# Editing a nanobody against an EthD family reductase

The target is an EthD family reductase from Pseudomonadota, or possibly one domain of it: MRMKGKTEMIKTTLLYPNHDGARFDFDYYENSHLPMVLARLGSAIKHIGIDRGVAGGAPNASSPFVVLAHMQFESVEEFQRAMAPHLEHIMQDVPNFTDIVPVPMISTSILEA

The starting binder is a 124-residue nanobody: EVQLVESGGGVVQPGGSLRLSCAASGFSIFFFDLYWYRQAAGIERELIASINADGNTNYVDSVKGRFTISRDNSENTMYLQMNSLRAEDTGLYYCTADFFLKYFYSAPGLFQYWGQGTLVTVSS

The site is largely hydrophobic. Target helices supply F79, Q80, M83, L87, M91, V94 and P95, and a loop through V101 and P102 leads into the strand carrying P104 to I106. The nanobody's CDR1 lies by the loop, while CDR3 bridges helix and strand.

All structures and outcomes here are predictions, with no experiment behind them. Numbering runs sequentially along each chain and follows no antibody scheme. Each step edits the incumbent, the best binder so far.

## Step 1: F32V

F32, in CDR1, makes no consistent contact with the target. Our model suggests that F32V severely hinders recognition, so phenylalanine stays. The variant cannot be placed reliably on the target. Direct contacts don't explain this, though the ring may support the binding loops.

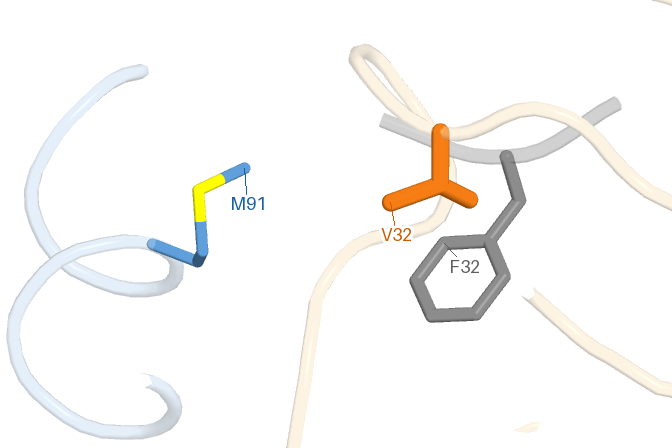
F32V near target M91, with the old side chain gray, the new one orange and the target blue. These views use one predicted model apiece and draw its polar contacts as dashes; the text follows the consensus of the predictions, so the two can differ.

## Step 2: S106G

S106, in CDR3, only grazes target Q80. In the S106G variant, predicted recognition improves, and it becomes the incumbent. Glycine makes the same marginal contact, so the benefit may lie in backbone freedom that lets the loop settle.

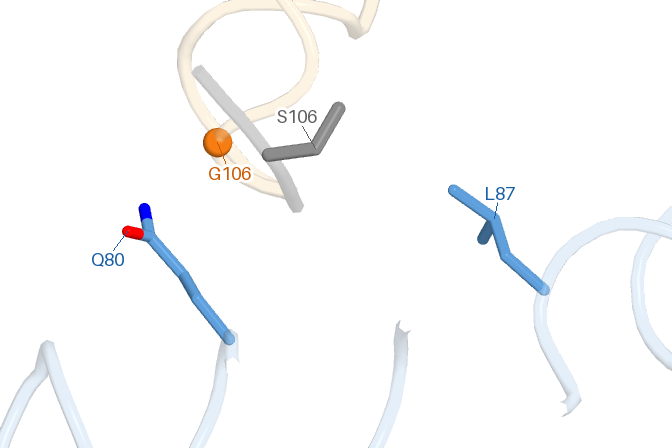
S106G with target Q80 and L87.

## Step 3: D54Y and A107V

D54, in CDR2, brushes target V101, and A107, in CDR3, has no regular partner. Together, D54Y and A107V probably improve binding, and both are carried forward. Y54 lies against target V101 and V103 and hydrogen-bonds to the P102 backbone, while V107 reaches target L87. Both cover hydrophobic surface, so either could be responsible.

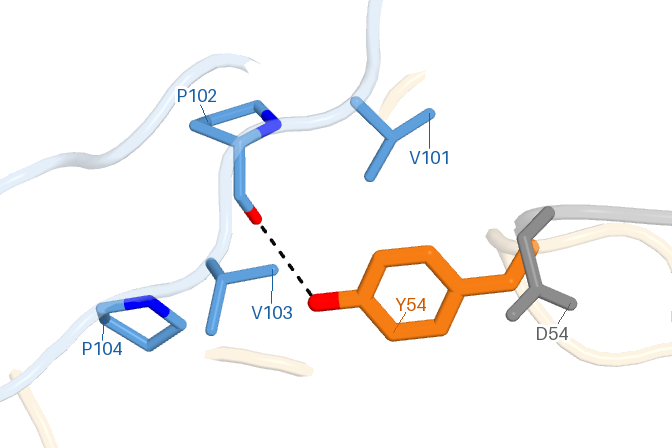
D54Y with target V101 to P104.

## Step 4: Y54F

Y54F removes the hydroxyl that bonds to the target's P102 backbone. The variant's engagement likely remains steady, and the incumbent keeps tyrosine. Phenylalanine rests on target V101, P102 and V103, which suggests that the ring matters more than the hydrogen bond.

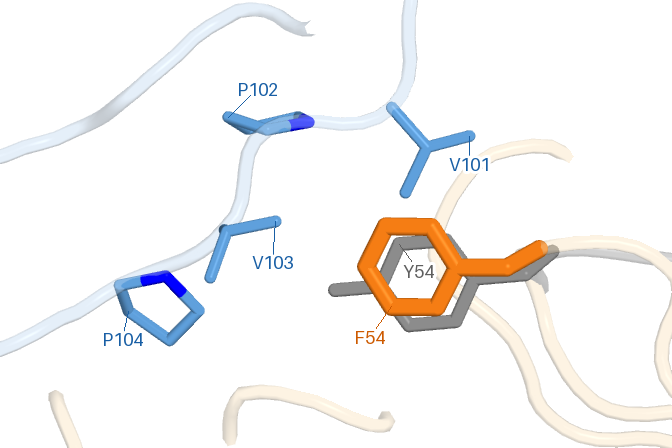
Y54F with target V101 to P104.

## Step 5: A53L

A53, in CDR2, just reaches target V101. Our model suggests that A53L greatly hinders recognition, and it is dropped. Leucine meets V101 more fully, and binder Y105 gains target M91, but Y54 loses its hydrogen bond and its contact with target V103. The added bulk may displace the neighboring tyrosine.

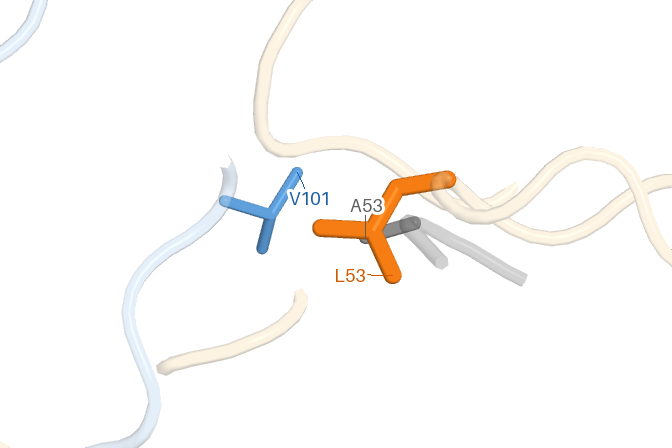
A53L with target V101.

## Step 6: F31L

F31, in CDR1, touches target M91, V94 and P102. In the F31L variant, predicted recognition is better, making it the new incumbent. Leucine keeps only V94, and binder F30 and Y54 lose target V101 and V103, respectively. However, binder F32 now reaches target M91, and F100 reaches target P102. A smaller residue seems to let nearby rings seat better.

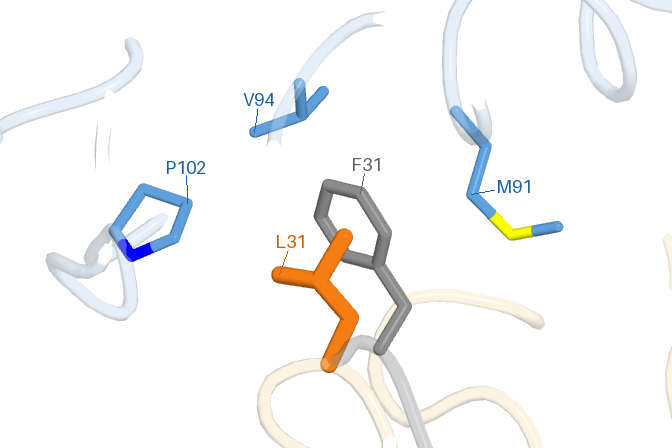
F31L with target M91, V94 and P102.

## Step 7: F104L

F104, in CDR3, sits among target T12, L14, F79, P104, M105 and I106, with a backbone hydrogen bond to Q80. F104L probably impairs binding and is not kept. Leucine retains that bond but otherwise touches only P104 and I106, and binder Y103 loses its own backbone bond to Q80. The pocket between helix and sheet appears underfilled.

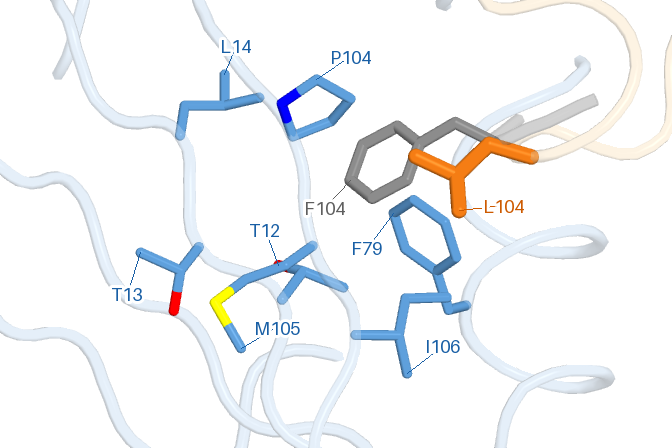
F104L with target T12 to L14, F79 and P104 to I106.

## Step 8: S28E

S28, in CDR1, skims target P95. The S28E variant's engagement likely holds level, so serine stays. Glutamate leans on P95 and binder Y105 gains target M91, while F32 and F111 lose that methionine and F99 loses target L87. These shifts may cancel.

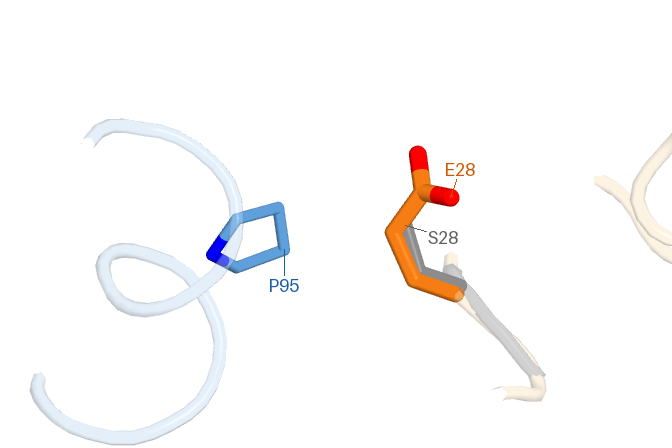
S28E with target P95.

## Step 9: F99Y

F99, in CDR3, lies on target L87 and M91. Our model suggests that F99Y leaves recognition essentially unaffected, and the incumbent stands. Tyrosine touches the same residues, so the hydroxyl seems to fit without contributing.

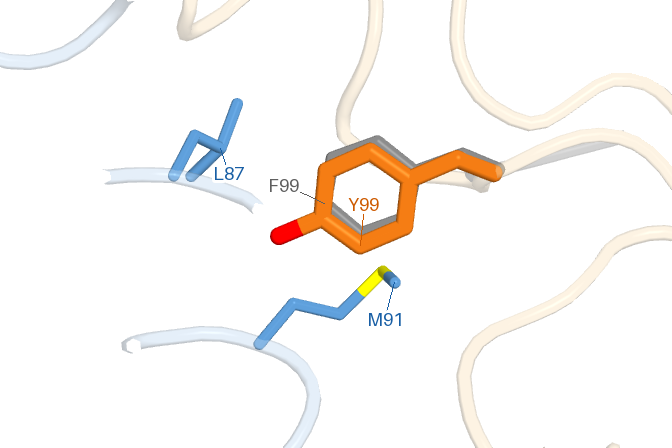
F99Y with target L87 and M91.

## Step 10: Y54M and L101I

Y54 holds target V101 and the P102 backbone, while L101, in CDR3, touches target P104. With Y54M and L101I, predicted recognition is far poorer, and neither is kept. Isoleucine still meets P104, but methionine finds no stable partner. Binder F30 loses target I100 and Y103 its bond to target Q80. A new backbone bond from G26 to target Q92 and an A53 contact with target V101 apparently cannot compensate. The missing ring is a plausible cause, though isoleucine's branching could also matter.

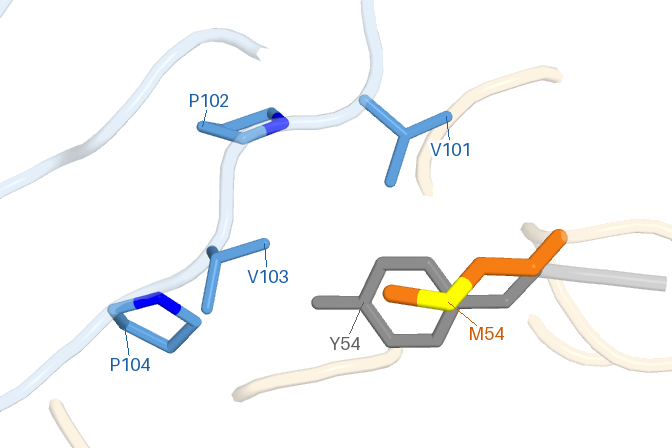
Y54M with target V101 to P104.

## Step 11: L31H

L31 contacts target V94. L31H probably weakens binding, so leucine remains. Histidine touches both V94 and M91, but binder F32 and F111 lose M91. Like the original phenylalanine, a ring here may compete with other side chains for that methionine, and histidine is also rather polar for this patch.

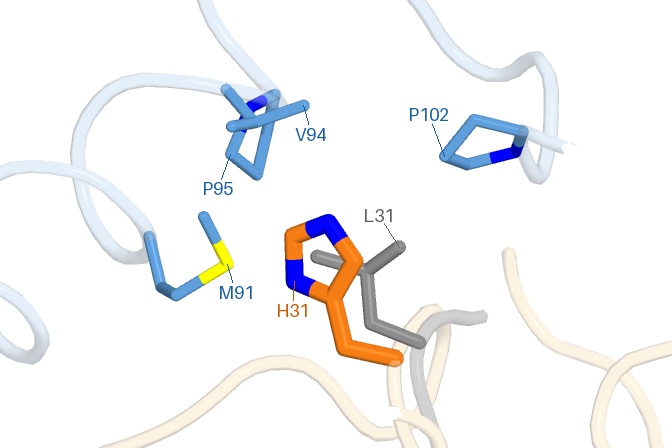
L31H with target M91, V94, P95 and P102.

## Step 12: L101M

L101 rests against target P104. The L101M variant's engagement likely stays much the same, and the edit is not adopted. Methionine keeps P104 and adds target P102, while binder F99 loses target L87. Either nonpolar chain seems adequate here.

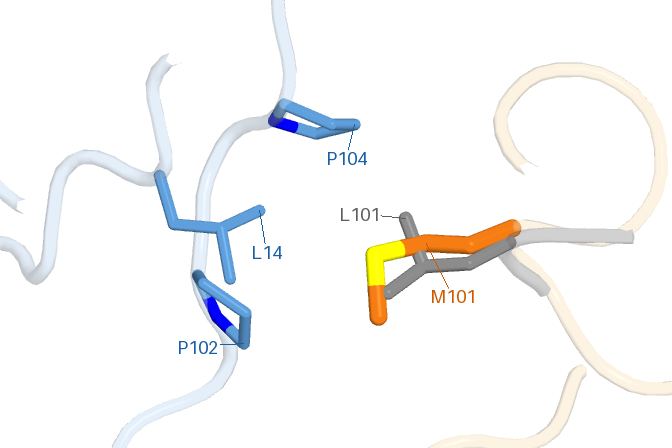
L101M with target L14, P102 and P104.

## Step 13: Y105R

Y105, in CDR3, covers target F79, M83 and L87. Our model suggests that Y105R sharply hinders recognition, so tyrosine stays. Arginine only brushes target Q80 and L87. Binder F104 loses target T12 and its Q80 bond, and F32 loses target M91, although F30 and L31 gain target V101. A charged chain presumably suits this greasy helical face poorly and unsettles its neighbors.

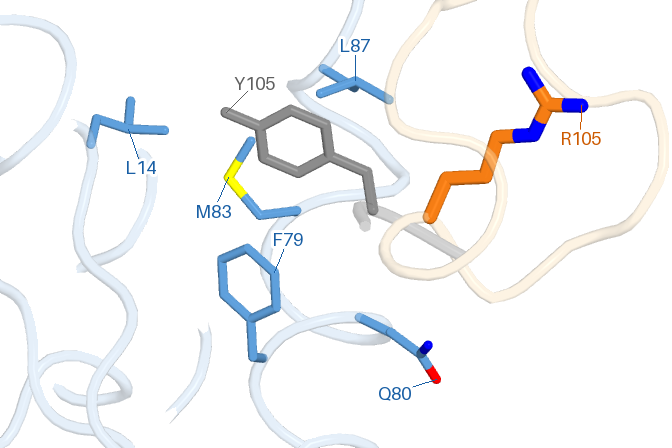
Y105R with target L14, F79, Q80, M83 and L87.

## Step 14: L101K and F111L

In CDR3, L101 touches target P104, and F111 spans target L87, E88 and M91. With L101K and F111L, predicted recognition falls far below the incumbent's, and both are dropped. Lysine makes no lasting contact, and L111 keeps only L87 and E88. Binder F100, Y103 and F104 lose target P102, Q80 and T12, respectively, while F30 and L31 gain target V101 and Y103 gains target P104. A charge beside the target's prolines may be the trouble, but neither edit is tested alone.

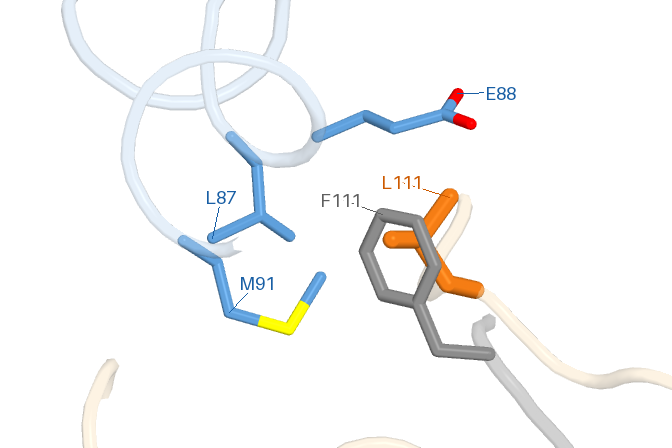
F111L with target L87, E88 and M91.

## Step 15: F104I

F104 occupies the pocket between target F79 and the strands carrying T12, L14 and P104 to I106. F104I probably impairs binding, and phenylalanine is retained. Like leucine, isoleucine keeps only target P104, I106 and the Q80 bond. Binder Y103 again loses Q80, and F30 loses target I100. Neither aliphatic shape appears to match the ring's reach.

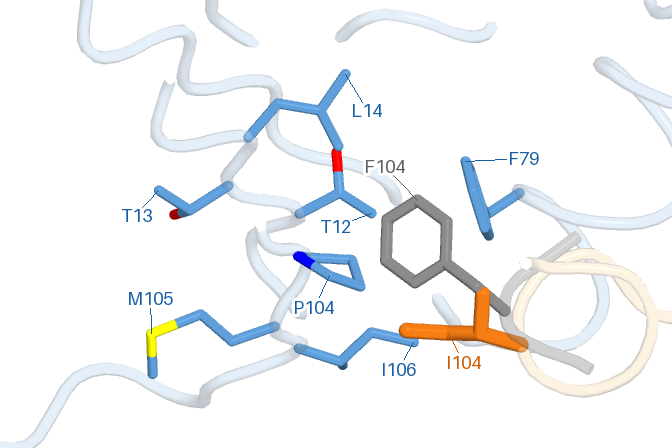
F104I with target T12 to L14, F79 and P104 to I106.

## Step 16: F30Y and Y54M

F30, in CDR1, nestles among target V94, P95, D99 and I100, while Y54 engages target V101 and P102. With F30Y and Y54M, engagement likely fades, and the incumbent stands. Y30 loses V94 and P95, and M54 touches V101 without the hydrogen bond. Both variants carrying Y54M fare worse, which casts suspicion on methionine, but the new hydroxyl at 30 could also be costly.

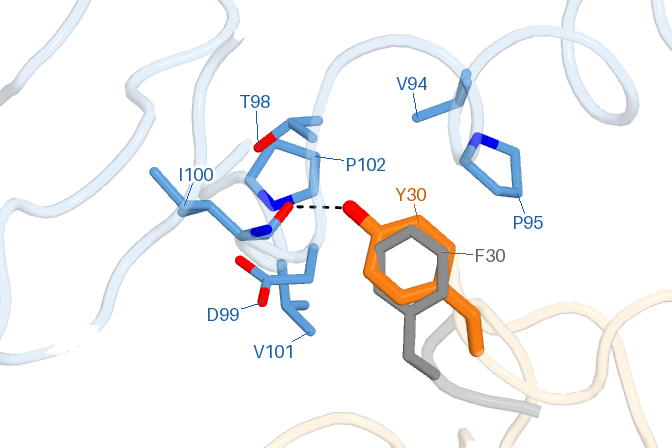
F30Y with target V94, P95 and T98 to P102.

## Step 17: V107A and F111E

V107 touches target L87, and F111 touches target L87, E88 and M91. Our model suggests that V107A with F111E hardly affects recognition, so the incumbent is unchanged. Alanine only grazes L87, glutamate has no settled contact, and binder S28 gains target P95. The contacts don't explain so mild a result, though both positions may be peripheral enough for glutamate to face solvent.

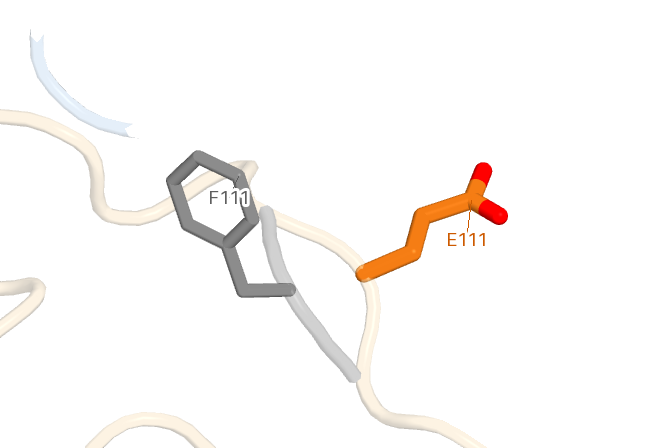
F111E, with the old binder laid onto the new pose and no target residue close enough to draw.

## The final design

The best design carries S106G, D54Y, A107V and F31L, and is predicted to bind far better than the start: EVQLVESGGGVVQPGGSLRLSCAASGFSIFLFDLYWYRQAAGIERELIASINAYGNTNYVDSVKGRFTISRDNSENTMYLQMNSLRAEDTGLYYCTADFFLKYFYGVPGLFQYWGQGTLVTVSS

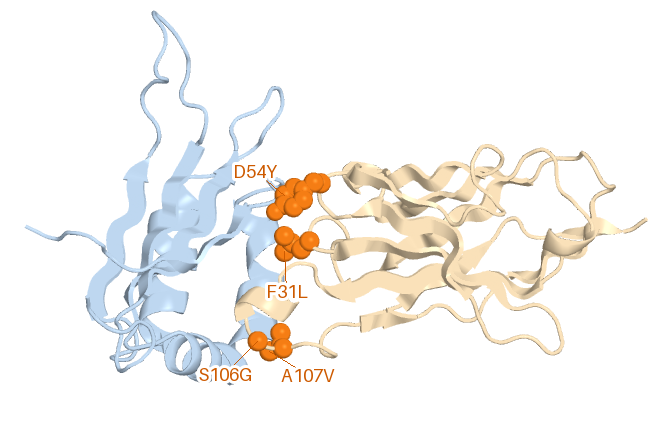
The final complex, with the target pale blue, the binder pale orange and side chains that differ from the start as orange spheres.

## What this target wants

The predictions favor a hydrophobic binding face centered on aromatic rings in CDR3: F104 in the pocket between helix and sheet, and Y105 across target F79, M83 and L87. They also favor tyrosine or phenylalanine at binder position 54, beside target V101, and keeping F32. F30 and F100 line the target's loop, although their individual contributions are untested.

Around these rings, the binder does best with modest side chains: leucine at 31, alanine at 53, glycine at 106, and leucine or methionine at 101. Position 99 accepts phenylalanine or tyrosine, and 28, 107 and 111 show some latitude.

The predictions argue against aliphatic replacements at 104, valine at 32, bulk at 53, rings at 31 and arginine at 105, and less certainly against lysine at 101 and methionine at 54. An edit should be judged together with its neighbors, since a side chain can touch more of the target while the design as a whole gets worse.